# Shaping a minibinder against a ComEA family protein

The target was a ComEA family DNA-binding protein from Evtepia gabavorous, possibly a single domain of it, and the binder was a 63-residue helical design.

Target sequence: MTKNPTAQTSQPVEEPEAPGMLEGEVLDLNTATLSDLMRLPGIGEKKGSAILAWRQEKGGFSAVEELLEVKGIGEATLERLRPYVTVGVPAVEKGGDHGTDSGG

Starting design: QPRIELSENEFGDVGWEYAIYLARRLGMENMSIIDLNKLEDYLIDNSREDITDFQEEKLRAAQ

The predicted pose of the binder on its target:
């Protein structure tokens, strides 16, 4: 368990003016839509589509580190995304027998 | 031909940094994340050599 030792310094450099994510918002990689993913820093339409394609091919994400296997996402992008993404274990979904991907 | 071959994953990481760098150089430092993501998509499709050269320059400067 590691506490963050650094207080933020208000420096107006290097930070985009408006983030695409709401404060405290965390996206579940297994339920996020393309529009959700595009709100993440470094994730546009191409990388977002690659994430969704990987998710469909593998049957879902088991850990956020699996993003490294998605084309266009490396360690820097993963570290930037960590505060904004999670892999939730669906508490209610057990034994799905066909790939029902209700993005609705 | 670039001197450094980036994997597709490394290329994506550098593309984001390059988009931020260009936005800053062009005085567009107040772009939203969504707009920067769109700029990155455009740059990756149209400026692969420039992005690779940018990363090469950063690596030399970090030495």
């Amino acid at each position: 368990m590691t506490k963050n030792p650094t207080a933020q310094t208000s420096q107006p450099v290097e930070e985009p003016e408006a983030p695409g994510m709401l404060e405290g918002e965390v996206l579940d990689l297994n339920t996020a839509t393309l529009s959700d993913l595009m709100r993440l820093p470094g994730i546009g339409e191409k990388k977002g589509s690659a994430i969704l394609a990987w998710r469909q091919e593998k049957g879902g994400f088991s850990a956020v580190e699996e993003l490294l296997e998605v084309k266009g996402i490396g360690e820097a992008t993963l570290e930037r995304l960590r505060p904004y993404v999670t892999v939730g274990v669906p508490a209610v979904e057990k034994g799905g027998d066909h790939g029902t991907d209700s993005g609705g | 031909q670039p001197r450094i071959e980036l994997s597709e994953n490394e290329f994506g990481d550098v593309g984001w940094e390059y988009a931020i760098y260009l936005a800053r150089r062009l005085g567009m430092e107040n772009m939203s994340i969504i707009d920067l993501n769109k700029l990155e998509d455009y740059l990756i499709d149209n400026s692969r050599e420039d992005i690779t050269d940018f990363q090469e320059e950063k690596l030399r400067a970090a030495q």

The binder sat with its first two helices against two target loops. From helix 1, Asn9 and Asp13 hydrogen-bonded to the target backbone in and around the Val70 to Gly74 loop. From helix 2, Asn37 and Asp41 did likewise around the Leu40 to Gly44 loop. The binder's Trp16 and Ile33 rested against target Pro41, while its Glu40 and Asp45 formed salt bridges with target Lys47 and Lys46, respectively.

All structures and binding changes here were computed, not measured, and reflect how a structure prediction model rated each variant's interface. Each step mutated the current lead, the best design up to that point, and was compared with it.

## Helix 1 and the target loops

Step 1 changed Asn9 to Phe and was predicted to destabilize the complex severely. The asparagine had hydrogen-bonded to the backbone of target Leu68, Gly72 and Ile73. A phenyl ring cannot make those bonds and needs more room, which probably explains why the variant could not be placed reliably.

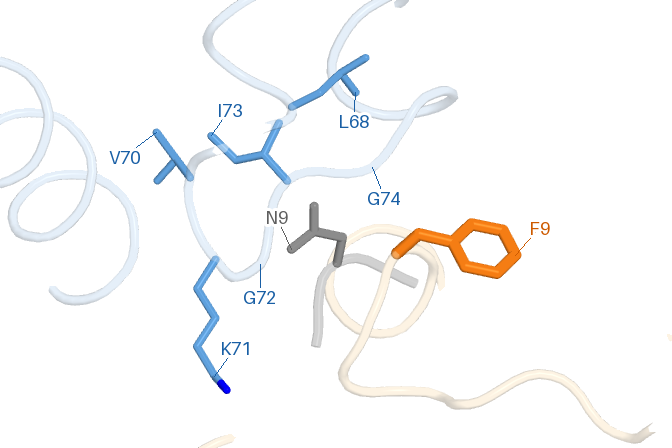
Asn9 to Phe beside target Leu68, Gly72 and Ile73, with the old side chain gray, the new one orange and target residues blue. Each close-up shows one of several predicted models, with close polar atoms joined by dashes; some don't hold up in repeat predictions, and the text doesn't count them.

Step 2 combined Glu8 to Leu, Asn9 to Phe, Gly12 to Phe and Asp45 to Glu. The modelled interaction became far weaker, with no dependable binding geometry. Phe9 had been enough to cause this alone. Gly12, whose backbone hydrogen-bonded to target Lys47, may also have had little space for a ring.

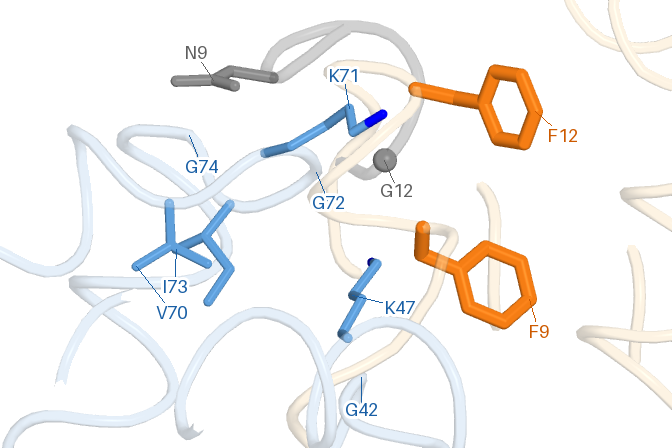
Asn9 to Phe and Gly12 to Phe, overlaid on the earlier pose near target Lys47 and Gly72.

In step 3, Asn9 to Phe, Trp16 to Asn, Asn37 to Phe and Glu40 to Asp were expected to reduce affinity greatly. Trp16 had covered target Pro41, Gly42 and Arg80, and Asn37 had bonded to the backbone of target Met38, Leu40, Gly42 and Ile43. Neither replacement could readily do the same job, although Phe9 again obscured their separate costs.

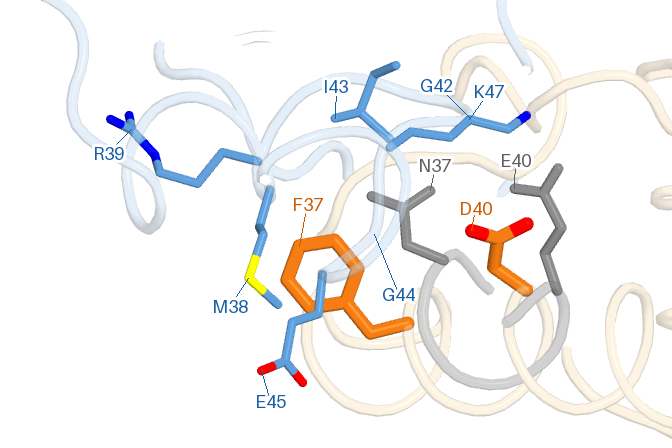
Asn37 to Phe and Glu40 to Asp, superimposed on the earlier pose by target Gly42, Ile43 and Lys47.

Step 4 introduced Asp13 to Trp, Glu29 to Gln, Ser32 to Tyr and Ile33 to Trp, and predicted stability fell sharply. Asp13 had bonded to the target backbone from Gly74 through Thr77, where a helix begins. A carboxylate suits the exposed amide groups at such a site, so its loss was a plausible cause, though not an isolated one.

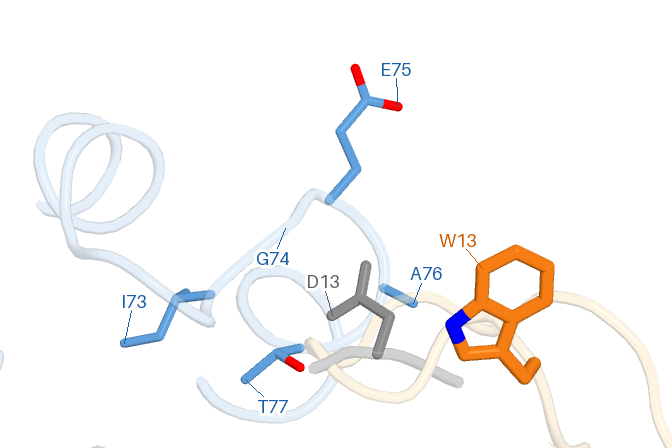
Asp13 to Trp, set on the earlier pose against target Gly74 through Thr77.

Asn9 to Gly, Arg24 to Tyr, Asn30 to Met and Leu36 to Glu made up step 5, which also left the modelled interaction much weaker. Glycine, like phenylalanine, lacked the side-chain amide that had held the target loop. The binder's Arg24 and Leu36 had made no lasting target contact, but a charge replacing leucine might have disturbed the binder's own fold.

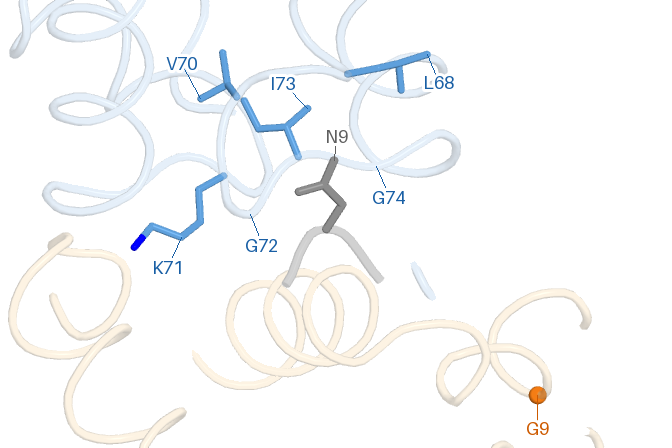
Asn9 to Gly, placed on the earlier pose beside target Leu68, Gly72 and Ile73.

## The connecting loop and the interface rim

Step 6, Glu29 to Gln alone, was predicted to destabilize the complex strongly. This binder loop residue had no persistent contact with the target, so the contacts did not explain the result. It did show that step 4 could not simply be blamed on Trp13.

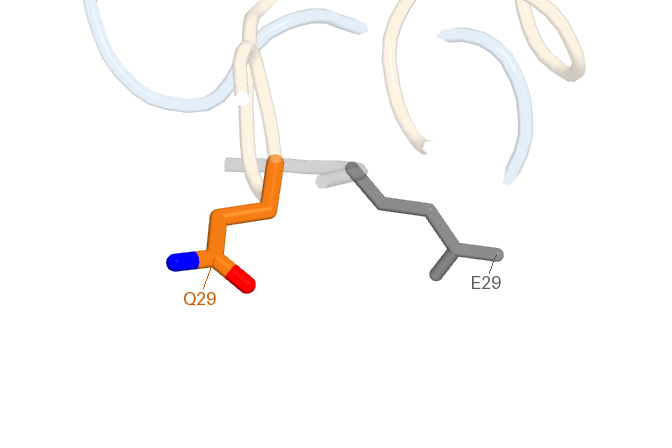
Glu29 to Gln on the earlier pose, with no target residue close enough to draw.

With Asn30 to His in step 7, expected affinity dropped steeply. The asparagine had leaned against target Glu17. The larger ring may have fitted poorly there, but no trustworthy pose remained to confirm it.

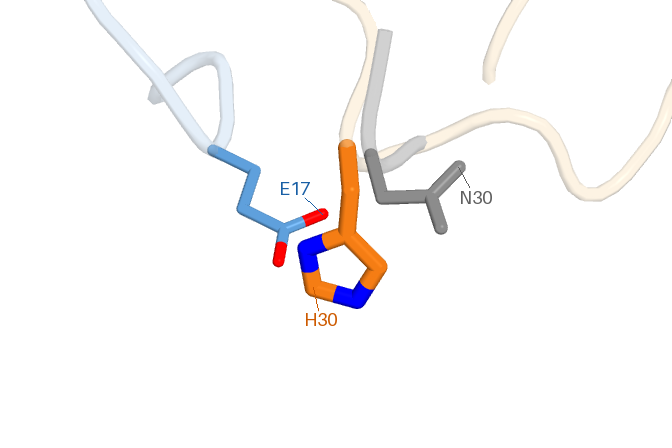
Asn30 to His, overlaid on the earlier pose next to target Glu17.

Step 8 changed Ile33 to Asn, and the modelled interaction weakened drastically. Isoleucine, early in helix 2, had nestled against target Pro16 and Pro41. Proline rings offer a largely nonpolar surface, for which a polar amide was presumably a poor partner.

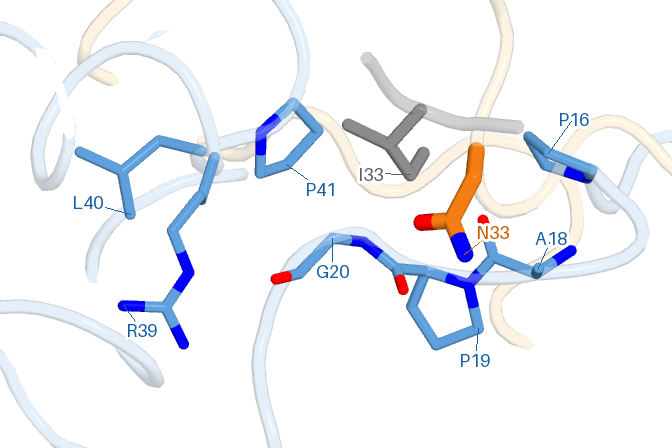
Ile33 to Asn, set on the earlier pose near target Pro16 and Pro41.

Arg24 to Tyr, tested alone in step 9, was expected to reduce affinity greatly. The helix 1 arginine had held no target residue consistently, leaving the loss unexplained by contacts. This mutation could by itself have accounted for step 5.

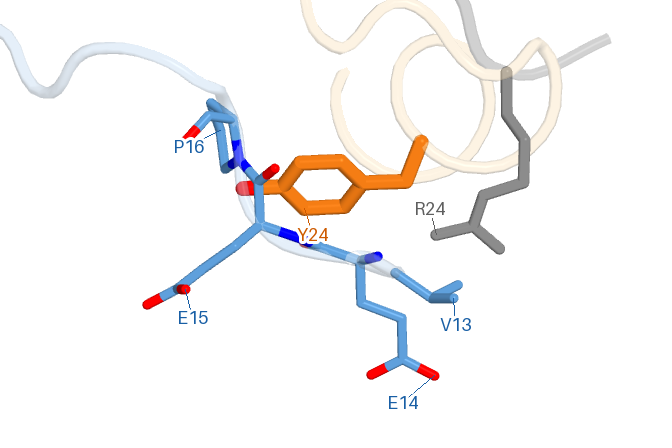
Arg24 to Tyr, superimposed on the earlier pose near target Val13 through Pro16.

## Helix 2 and the target lysines

Step 10 brought together Glu8 to Ile, Gly12 to Ser, Ile33 to Val and Asp45 to Glu, for a large predicted destabilization. Valine offered less surface to the target prolines, and glutamate lengthened the side chain paired with target Lys46. Along with the helix 1 mutations, these modest changes left the binding geometry uncertain, and none could be singled out.

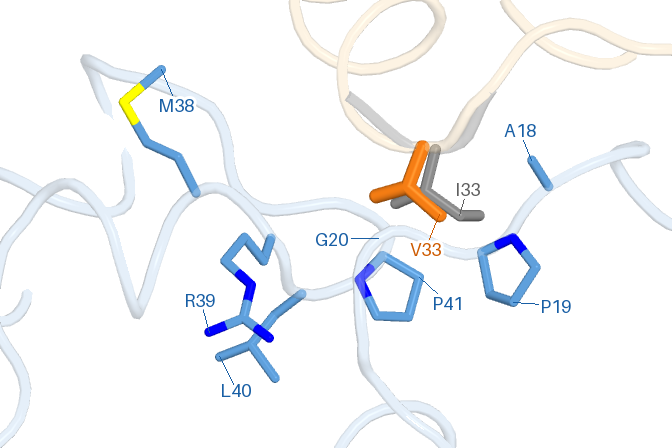
Ile33 to Val, placed on the earlier pose by target Arg39, Leu40 and Pro41.

In step 11, Asn9 to Asp, Asp13 to Tyr, Asn37 to Thr and Asp45 to Gln made the modelled interaction far weaker. Together they altered the main backbone-binding side chains and removed the charge facing target Lys46. Aspartate resembles asparagine in shape, but normally cannot donate a hydrogen bond to a backbone carbonyl.

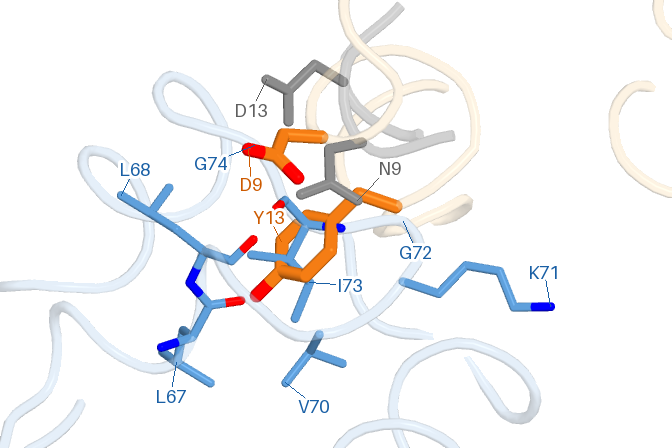
Asp13 to Tyr and Asn9 to Asp, overlaid on the earlier pose along target Val70 through Gly74.

Step 12, Asp41 to Trp, was predicted to destabilize the complex, though less severely. The aspartate had touched target Gly44 and Lys46 and hydrogen-bonded to the backbone of target Glu45. Tryptophan lay against Glu45 and Lys46 without that bond, suggesting that bulk could not replace a small acceptor at the start of this target helix.

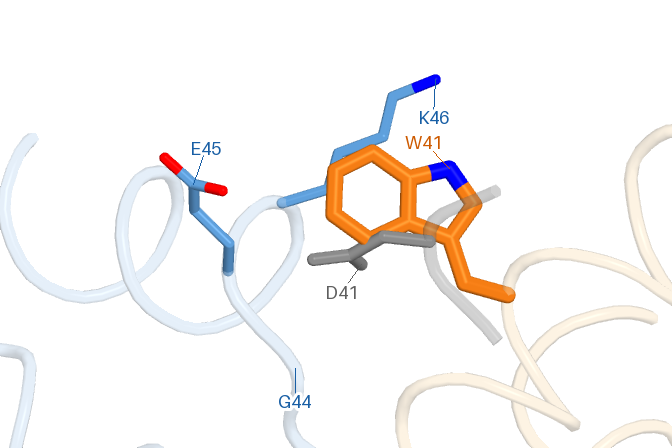
Asp41 to Trp beside target Gly44, Glu45 and Lys46.

Step 13 combined Asn30 to Arg, Lys38 to Ala, Glu40 to Asp and Asp50 to Ala, and expected affinity fell heavily. The shorter Asp40 may have struggled to reach target Lys47, and position 30 had already proved sensitive. The binder's Lys38 and Asp50 had no stable target contacts to lose.

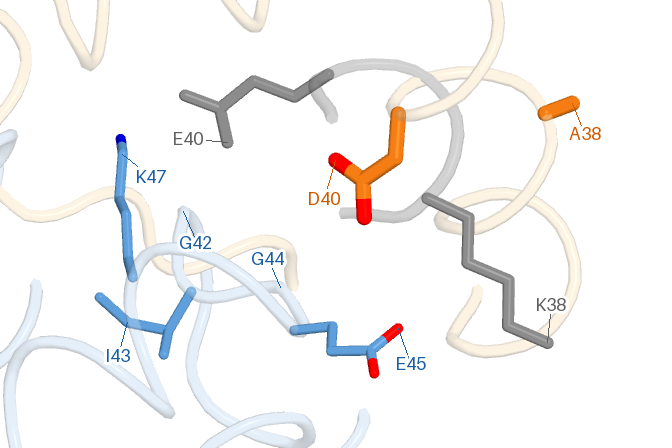
Glu40 to Asp and Lys38 to Ala, set on the earlier pose near target Gly42 and Lys47.

Asp35 to Ser, in step 14, was predicted to stabilize the complex greatly, and the variant became the current lead. Neither side chain at this helix 2 position kept a contact with the target, so the gain had no direct explanation. Removing a negative charge in the vicinity of target Glu17 was one possibility.

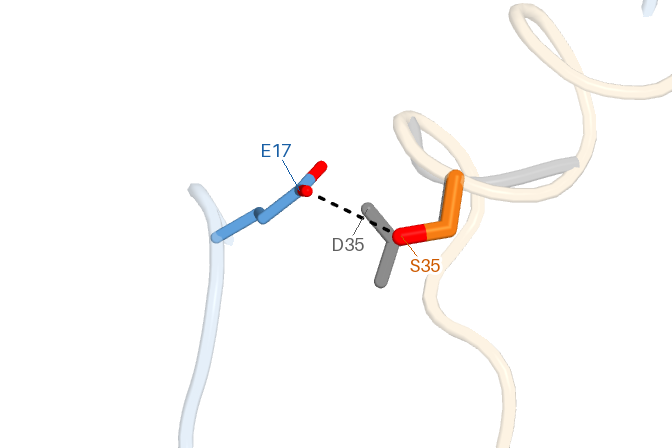
Asp35 to Ser, shown with target Glu17.

## Contacts on both helices

Step 15 added Glu8 to Phe, Asn9 to Asp, Glu40 to Lys and Asp45 to Val to the Ser35 lead. The modelled interaction became much weaker, and the binder had no reliable placement. Likely contributors included the missing amide at position 9, a positive charge facing target Lys47 and the loss of the acid paired with target Lys46.

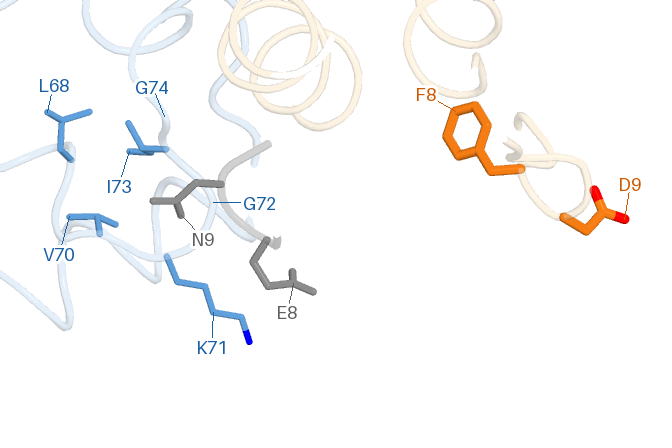
Asn9 to Asp and Glu8 to Phe, superimposed on the earlier pose by target Lys71, Gly72 and Ile73.

In step 16, Asn9 to Tyr, Gly12 to Ser, Asp13 to Gln and Trp16 to Ile were expected to reduce affinity sharply. They replaced most of helix 1's binding face, including the acid at target Gly74 through Thr77 and the broad ring over target Pro41. Their individual effects could not be separated.

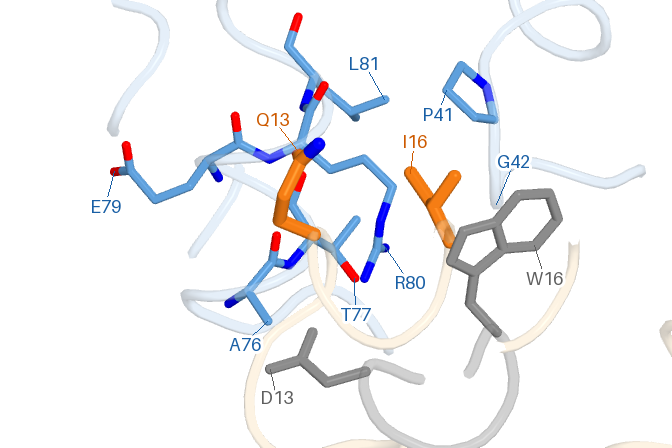
Asp13 to Gln and Trp16 to Ile, placed on the earlier pose near target Pro41, Thr77 and Arg80.

Step 17 changed only Glu8 to Arg, yet the predicted destabilization was large. In the current lead, the glutamate merely grazed target Lys71 and Gly72. Reversing its charge near that lysine may have introduced repulsion, though the variant's pose was too uncertain to tell.

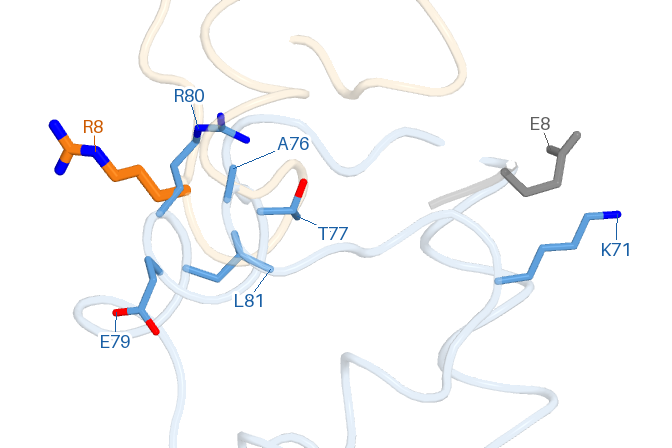
Glu8 to Arg, overlaid on the earlier pose with target Lys71 and Arg80.

Step 18 combined Lys38 to Ala, Glu40 to Gln, Thr52 to Ile and Lys58 to Arg. The modelled interaction grew stronger, and all four mutations joined Ser35 in the current lead. Gln40 exchanged the salt bridge to target Lys47 for a hydrogen bond and also bonded to the backbone of target Gly42, which glutamate had only touched. An amide's ability to both donate and accept may have helped. The other three positions made no lasting target contact, but credit belonged to the set.

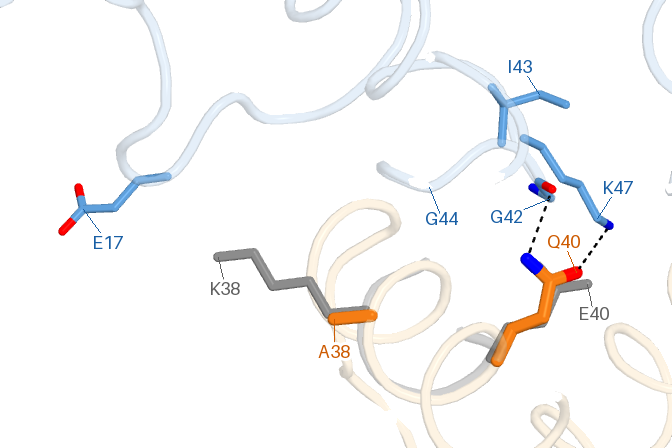
Glu40 to Gln and Lys38 to Ala near target Gly42 and Lys47.

Glu8 to Tyr, in step 19, was expected to reduce affinity. Where glutamate had just brushed target Gly72, tyrosine rested on target Lys71, and a salt bridge appeared between binder Glu17 and target Arg80. However, binder Gly12 lost its bond to target Lys47, and Gln40 lost its bonds to target Gly42 and Lys47. The new contacts apparently did not make up for these.

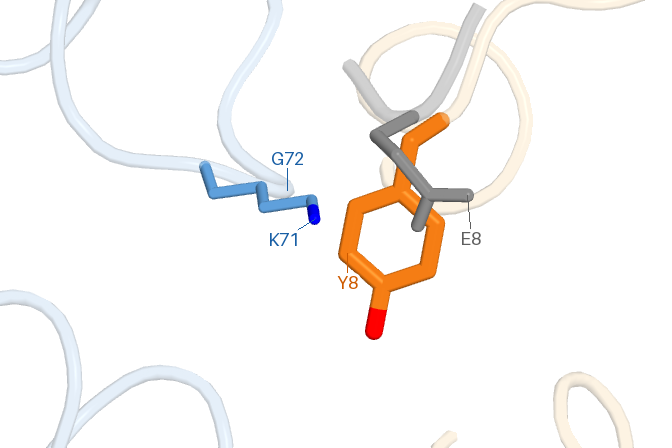
Glu8 to Tyr beside target Lys71 and Gly72.

## What the target asks of a binder

The best design came from step 18 and carried Asp35 to Ser, Lys38 to Ala, Glu40 to Gln, Thr52 to Ile and Lys58 to Arg. Its interface was modelled with confidence, and its predicted binding was far stronger than that of the start.

Final design: QPRIELSENEFGDVGWEYAIYLARRLGMENMSIISLNALQDYLIDNSREDIIDFQEERLRAAQ

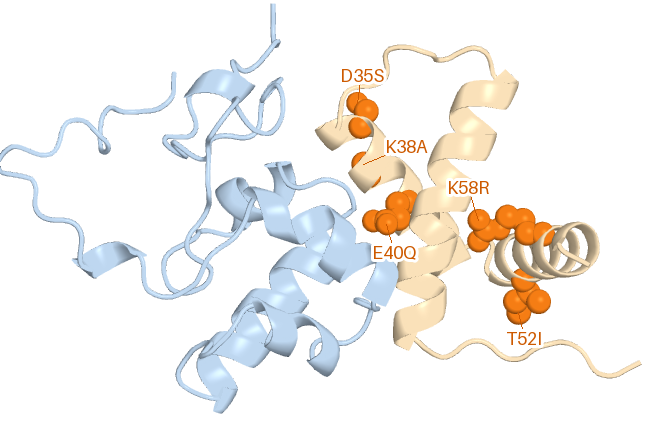
The final complex, with the target pale blue, the binder pale orange and the mutated side chains as orange spheres.

The predictions favored small polar side chains matched to exposed target backbone: amides at binder positions 9 and 37 for the two loops, and aspartates at 13 and 41 for the helix starts that follow. Around them, the best design kept Trp16 and Ile33 against target Pro41, Ile34 against target Arg39, Gly12 and Gln40 at target Lys47, and Asp45 opposite target Lys46. Of these, only positions 9, 33 and 41 were tested singly.

The predictions argued against aromatic rings in place of the backbone-binding residues, a polar residue at 33, and arginine or tyrosine at 8. At the rim they favored keeping Arg24, Glu29 and Asn30 and using serine at 35, so even binder positions with little or no target contact needed care.